User: The target is an antitoxin from Actinomycetes: MAIFKINPDWEKQLGRAAERAVKSMASDYQTMLDTLAKRYKGRPVSEIKPALQREWKKIGGSITDPELTQYASHISEGIRIQMKTK

The starting binder is a nanobody, numbered sequentially along its chain: QVQLVESGGGLVQPGGSLRLSCVASGFPGITYLGIIMGWFRQAPGKEREGLSLIARNIREDTSYSDSVKGRFTISRDNAKNTVYLQMNSLKPEDTAVYYCVALVFLPDSIEEYWGQGTQVTVSS

Predicted structure:
């Protein structure tokens, strides 16, 4: 589970825009993870990992082990991965 | 080791324009969720002031402080890992050291990186 937190020094002057960007980012990941969970439930982890890595990169991030295997295992088992903001 | 290098500062007359560049390198080879880049400035004897930010996501979210809105424009060139700040209608009050900043969003933390700064002087 990932938690997005805005650096306090940014909040005072750019806070609404930074907060919107963080929430938008979390929403994109949540949608992607939920889509993969539906599509890949019950599939082997080895098949899920490259799909997860591709979709993560499209959003603008990078994912490597151990997170890549951990998330792919949850997807295979049908365990929902939640992306929360504080 | 993330490194941010600013360039494009200098001396300019009031009403003039400058374009600052920030070249980024060395983003971590570990898991991260995204990157937001921005510009800050600090004038002598004053607190640092945030000016603008841009997200490096597909949405290209941007924001500006009231002090520069309408005069400054942030943009990016992802192929060059570069963020720009176009500064128009410059005033003596814009005199400061300008810093490029990056926020890297890791699963459990946000890492903040700063460039060395570039001097902008607006003077008759």
């Amino acid at each position: 589970m990932a938690i997005f937190k805005i650096n306090p020094d940014w909040e005072k002057q750019l806070g609404r825009a930074a907060e919107r960007a963080v929430k938008s980012m979390a929403s994109d990941y949540q949608t992607m993870l939920d889509t993969l969970a539906k599509r890949y439930k019950g599939r082997p982890v080895s098949e899920i990992k490259p799909a997860l890595q591709r979709e993560w990169k499209k959003i603008g991030g990078s994912i490597t082990d151990p997170e890549l295997t951990q998330y792919a295992s949850h997807i295979s088992e049908g365990i929902r991965i939640q992306m929360k903001t504080k | 080791q993330v490194q941010l290098v600013e360039s494009g500062g200098g001396l300019v007359q009031p009403g003039g324009s400058l374009r600052l560049s920030c070249v980024a390198s060395g983003f971590p080879g570990i898991t991260y969720l995204g990157i937001i880049m921005g510009w800050f400035r600090q004038a002598p004897g004053k607190e640092r002031e945030g000016l603008s930010l841009i997200a490096r996501n597909i949405r290209e979210d941007t924001s500006y402080s009231d002090s520069v809105k309408g005069r400054f424009t942030i943009s990016r060139d992802n192929a060059k890992n570069t963020v720009y700040l176009q500064m128009n209608s410059l005033k003596p009050e814009d005199t400061a050291v300008y810093y490029c900043v990056a926020l890297v969003f890791l699963p459990d933390s946000i890492e903040e990186y700063w460039g060395q700064g570039t001097q902008v002087t607006v003077s008759s």

Every structure and binding outcome here is predicted, and none is measured.

Binder Arg59, in CDR2, hydrogen-bonds to target Ser24 and forms a salt bridge with target Asp28. Does Arg59 to Gln give better predicted affinity than the starting reference has?

Expert: No, predicted affinity is about equal, so the reference stays. Gln59 makes no lasting target contact, which suggests that the arginine's polar interactions add little overall.

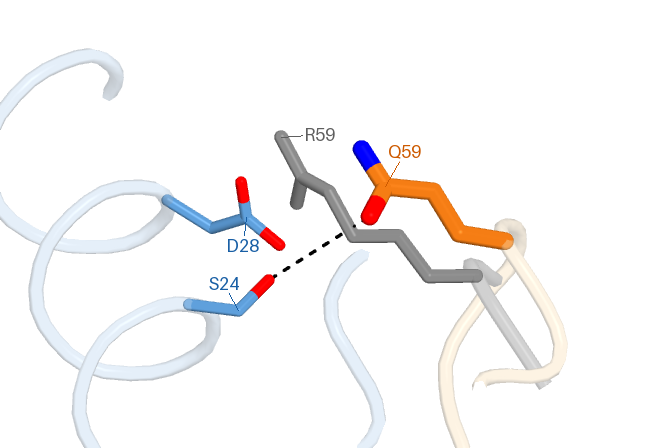
Arg59 to Gln, with the old side chain gray, the new one orange, and target Ser24 and Asp28 blue. Dashes in these pictures mark polar contacts in a single prediction; some don't hold up in repeat predictions, and the text doesn't count them.

User: Binder Gly34, in CDR1, grazes target Met25, Gly60 and Gly61. Following Gly34 to Pro, how does binding compare?

Expert: The variant is predicted to bind far worse and is dropped. Pro34 rests against target Met25, but the pose shifts and binder Thr31 loses its hydrogen bonds to target Thr64 and Glu67. Proline's rigid ring probably prevents a loop shape that glycine allows.

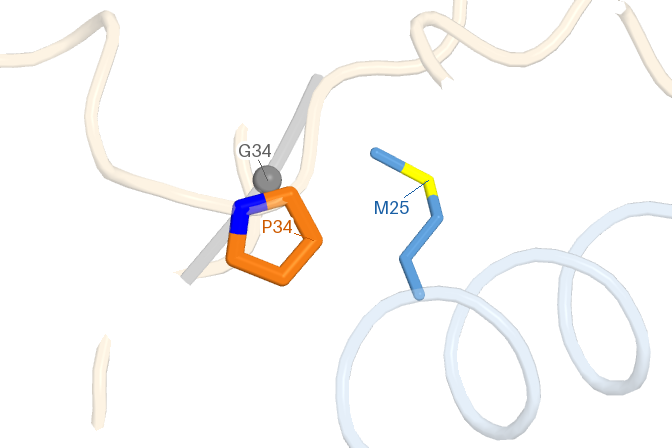
Gly34 to Pro beside target Met25, with the old binder overlaid on the new pose.

User: Binder Pro107 and Asp108, in CDR3, have no consistent target contacts. Is Pro107 to Leu with Asp108 to Val favourable or unfavourable?

Expert: Favourable in the prediction, and this variant becomes the reference. Leu107 lies against target Trp56 and Glu67, while Val108 finds no regular partner. Leucine's added nonpolar contact is a plausible cause, though this pair alone cannot separate the mutations.

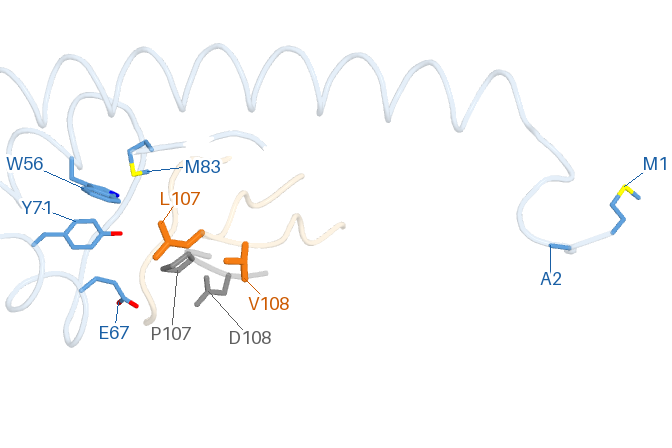
Pro107 to Leu and Asp108 to Val, with target residues including Trp56, Glu67 and Tyr71.

User: Binder Ile35, in CDR1, brushes target Met25 and Gly60. Does Ile35 to Glu improve affinity?

Expert: No, predicted affinity is far poorer, so isoleucine stays. Glu35 meets target Met25 and hydrogen-bonds to target Tyr29, but the pose moves and binder Thr31 loses its packing against target Trp56 and Glu67. Placing a charge in these largely nonpolar surroundings may cost more than the hydrogen bond repays.

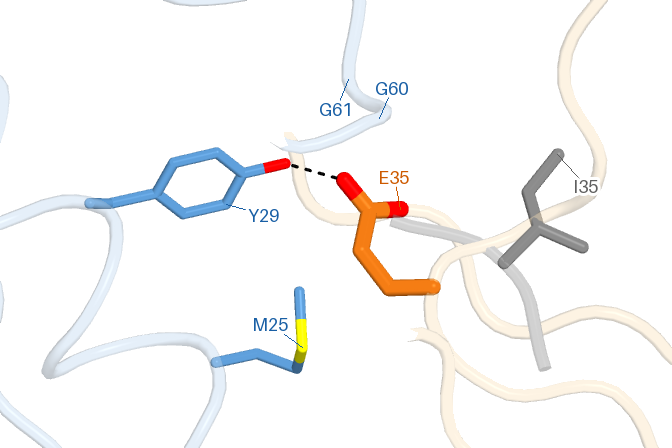
Ile35 to Glu, with target Met25, Tyr29, Gly60 and Gly61.

User: Binder Arg59 pairs with target Asp28, and binder Leu107 contacts target Trp56 and Glu67. How does binding compare after Arg59 to Asp and Leu107 to Tyr?

Expert: It is predicted to be worse, and neither mutation is kept. Asp59 loses the salt bridge, while Tyr107 trades leucine's partners for packing and a hydrogen bond with target Tyr71. Repulsion from target Asp28, the lost leucine contacts, or both could be responsible.

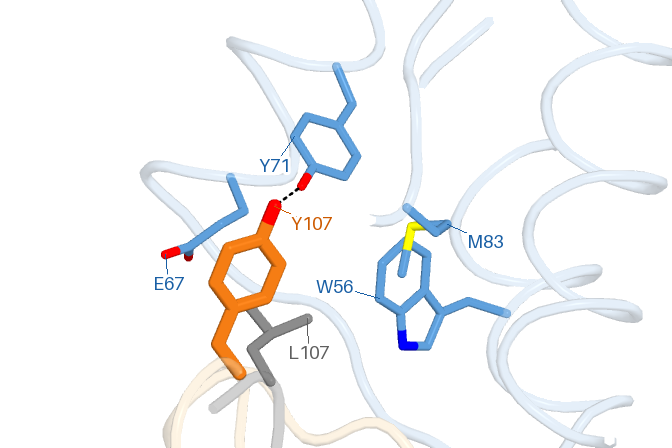
Leu107 to Tyr, with target Trp56, Glu67, Tyr71 and Met83.

User: Binder Val108 has no regular target partner. Is Val108 to Asp favourable or unfavourable?

Expert: Neither; it looks neutral in the prediction, and Val108 stays. Asp108 also lacks a lasting contact. Since this restores the starting residue, the earlier gain appears to come from Leu107.

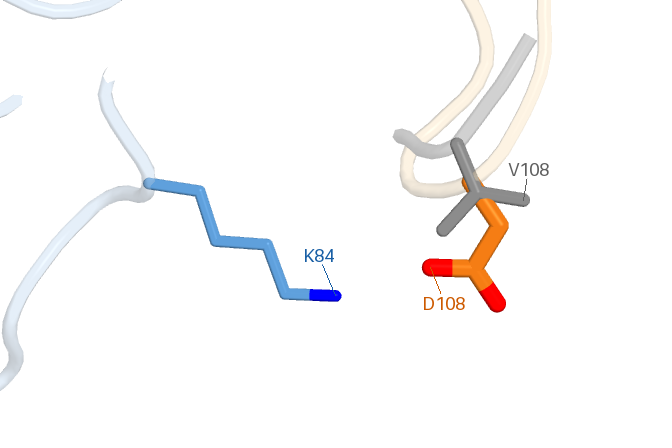
Val108 to Asp, with target Lys84.

User: In CDR1, binder Gly29 skims target Thr64. Binder Tyr32 lies against target Gly61 and Ser62, and its backbone hydrogen-bonds to target Trp56 and Ser62. Do Gly29 to Ala and Tyr32 to Arg improve affinity?

Expert: No, computed affinity is about equal, leaving the reference unchanged. Ala29 remains peripheral, and Arg32 preserves the backbone hydrogen bonds. Position 32 probably works mainly through its backbone, which would explain why it accepts such a different side chain.

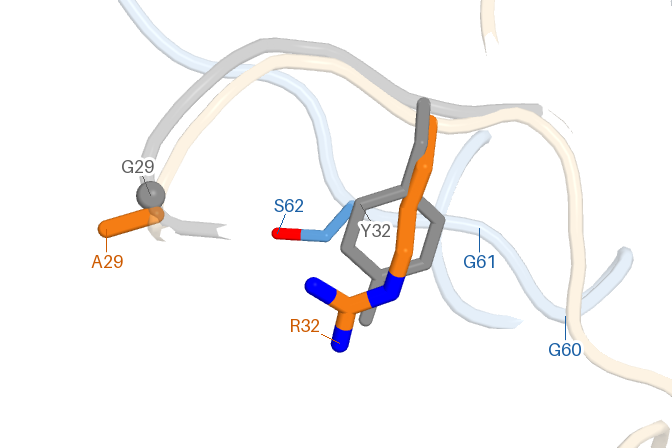
Tyr32 to Arg and Gly29 to Ala, with target Gly60, Gly61 and Ser62.

User: Binder Ile58, in CDR2, lightly contacts target Lys58, while binder Arg59 pairs with target Asp28. Following Ile58 to Lys and Arg59 to Asn, how does the binder compare?

Expert: It is expected to bind comparably, and neither mutation is carried forward. The new lysine only grazes target Asp28, Lys58 and Ile59, and Asn59 has no stable partner. The pose shifts, bringing binder Leu53 against target Ala17 and Ala18. Again, the salt bridge seems dispensable.

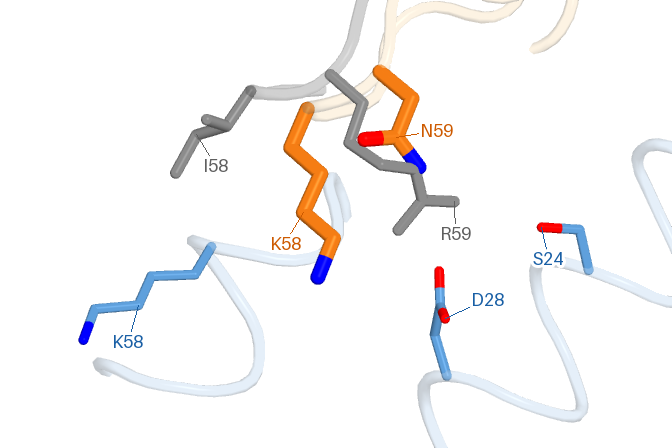
Binder Ile58 to Lys and Arg59 to Asn, with target Ser24, Asp28 and Lys58.

User: Binder Leu103, in CDR3, just reaches target Leu14 and Ala18. Is Leu103 to Met favourable or unfavourable?

Expert: Neither; the modelled effect is neutral, so leucine stays. Met103 settles against target Trp10, but exchanging similarly sized hydrophobic residues may bury little extra surface.

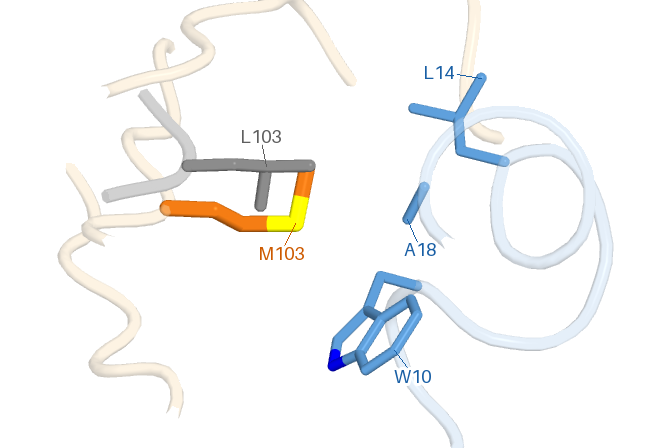
Leu103 to Met, with target Trp10, Leu14 and Ala18.

User: Binder Ile110, in CDR3, brushes target Val22. Does Ile110 to Leu give better affinity?

Expert: No, predicted affinity is about the same, and the reference holds. In a shifted pose, Leu110 meets target Ile6, and binder Leu53 meets target Ala17 and Ala18. The contacts do not explain why this brings no gain.

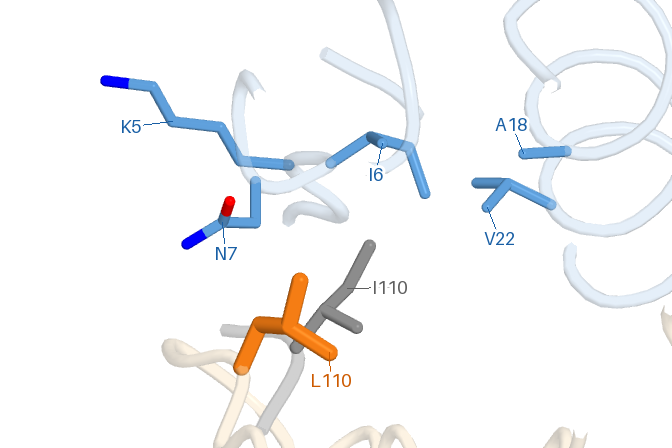
Ile110 to Leu, with target residues including Ile6, Ala18 and Val22.

User: Binder Asn57, in CDR2, skims target Ile59 and Gly60. How does binding compare after Asn57 to Arg?

Expert: Predicted binding is comparable, so asparagine remains. Arg57 makes only glancing contact with target Ile59, apparently finding no use for its length or charge.

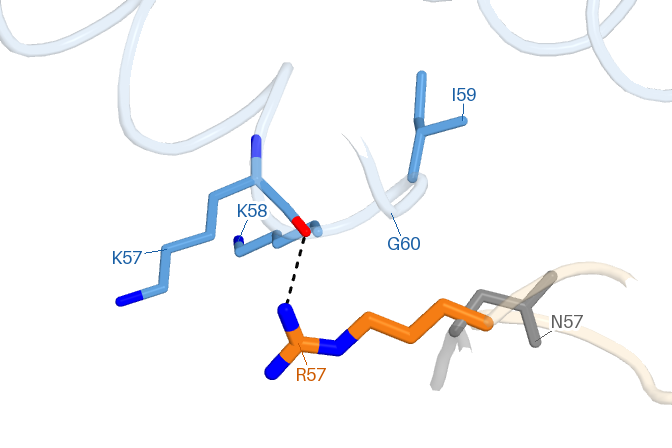
Asn57 to Arg, with target Lys57, Lys58, Ile59 and Gly60.

User: Binder Leu103 still sits at the edge of target Leu14 and Ala18. Is Leu103 to Ile favourable or unfavourable?

Expert: Neither; it is predicted to be neutral and is not kept. Like methionine, Ile103 reaches target Trp10. This position seems to accept several medium-sized hydrophobic shapes.

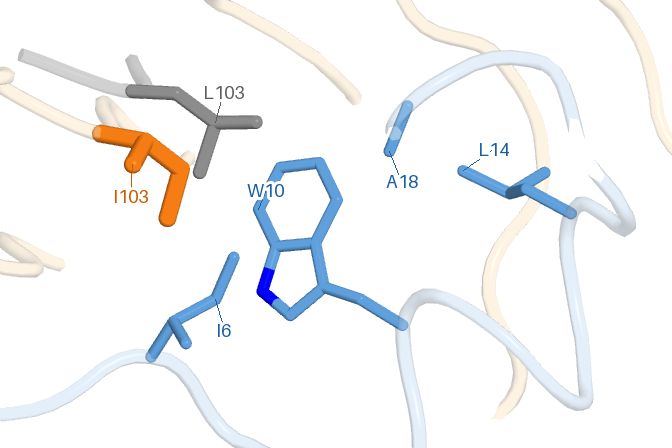
Leu103 to Ile, with target Ile6, Trp10, Leu14 and Ala18.

User: Binder Ala55, in CDR2, makes no consistent target contact. Does Ala55 to Thr improve affinity?

Expert: Yes, predicted affinity is better, and this variant becomes the reference. Thr55 only grazes target Ala21, but binder Leu33 gains contact with target Met25 and Met83, and binder Asn57 with target Ile59. Although Leu33 loses a backbone hydrogen bond to target Gly61, threonine may help indirectly by adjusting how the neighbouring loops sit.

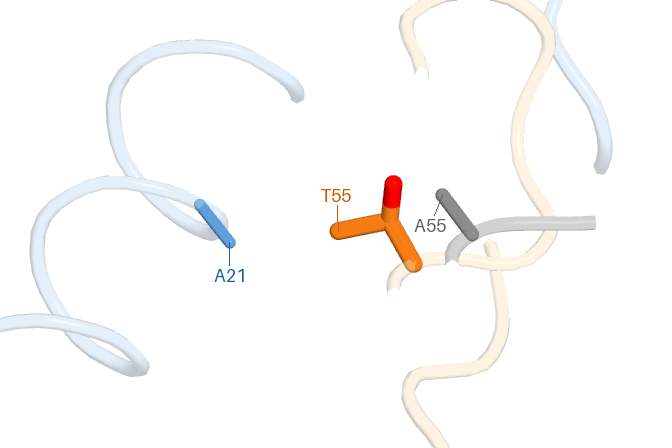
Ala55 to Thr, with target Ala21.

User: Binder Asp61, in CDR2, forms a salt bridge with target Arg20. Following Asp61 to Trp, how does the binder compare?

Expert: It is modelled to bind comparably, so aspartate stays. Trp61 rests on target Ala17 and the pose changes. Binder Phe105 and Trp114 gain contacts, while binder Leu53 loses target Trp10 and Leu14, so gains and losses may cancel.

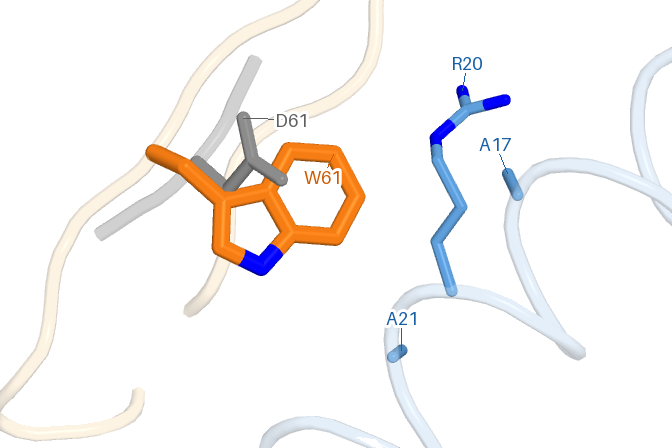
Asp61 to Trp, with target Ala17, Arg20 and Ala21.

User: Binder Phe105, in CDR3, sits against target Val22 and Met25. Is Phe105 to Val favourable or unfavourable?

Expert: Favourable, by prediction, making this variant the reference. Val105 keeps the same partners, and binder Ile36, Thr55 and Asn57 now gather around target Met25 in place of binder Leu33. The smaller side chain may permit a closer fit, outweighing the loss of polar contacts with target Arg20.

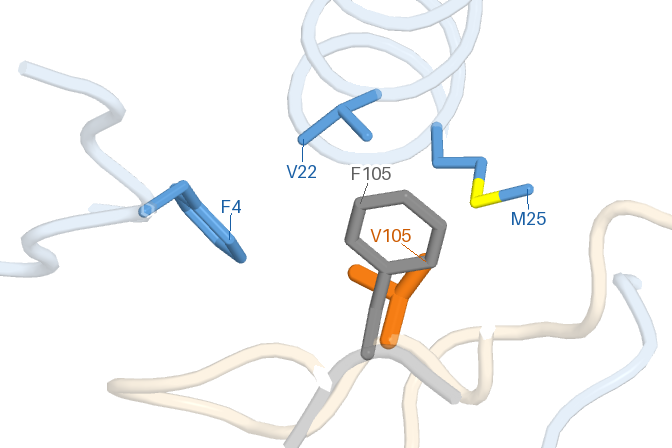
Phe105 to Val, with target Phe4, Val22 and Met25.

User: Binder Ile35 lightly contacts target Met25. Does Ile35 to Val give better affinity?

Expert: No, expected affinity is about equal, and isoleucine stays. Val35 keeps that light contact. Set beside the glutamate variant, this suggests that nonpolar character matters more here than exact size.

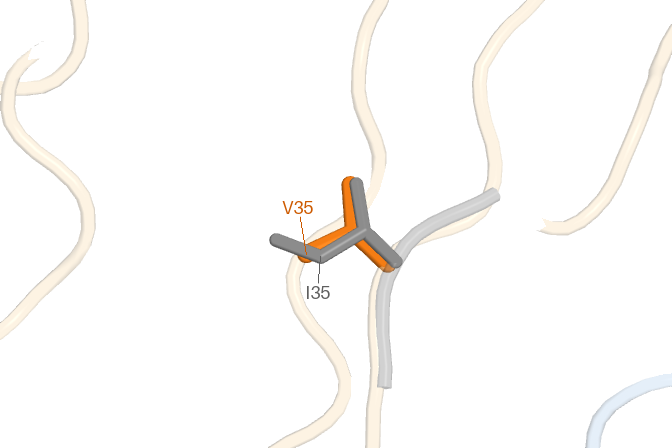
Ile35 to Val, with no target residue near enough to be drawn.

User: Which design ranks best overall?

Expert: The variant carrying Ala55 to Thr, Phe105 to Val, Pro107 to Leu and Asp108 to Val, which is predicted to bind far better than the start: QVQLVESGGGLVQPGGSLRLSCVASGFPGITYLGIIMGWFRQAPGKEREGLSLITRNIREDTSYSDSVKGRFTISRDNAKNTVYLQMNSLKPEDTAVYYCVALVVLLVSIEEYWGQGTQVTVSS

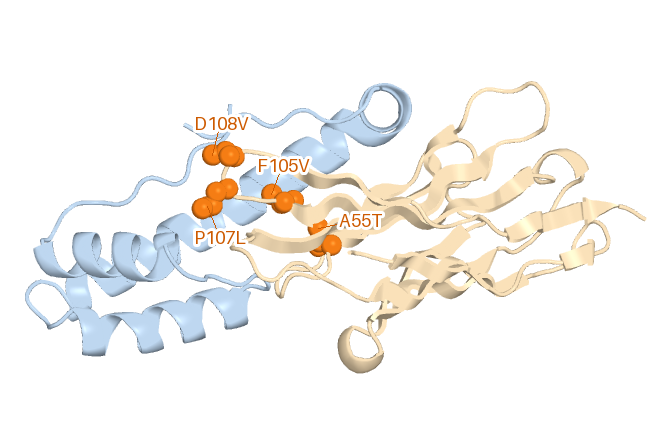
The whole final complex, with the target pale blue, the binder pale orange and the mutated side chains as orange spheres.

User: What does this target want from a binder?

Expert: The predictions favour well-fitted nonpolar contact along its helices. Binder Phe40, Leu53, Val101 and Leu103 surround target Trp10, with methionine or isoleucine also tolerated at 103. In CDR1, binder Thr31, Tyr32 and Leu33 add packing and hydrogen bonds around target Tyr29, Trp56 and Ser62 to Thr64. Of the binder side chains compared, the predictions prefer leucine at 107 against target Trp56 and Glu67, compact valine at 105 against target Val22 and Met25, and threonine at 55 beside target Met25.

The salt bridges from binder positions 59 and 61 look optional, and position 108 accepts either valine or aspartate. The predictions argue against proline in place of binder Gly34, a negative charge in place of the nonpolar residue at 35, and the combination of aspartate at 59 with tyrosine at 107.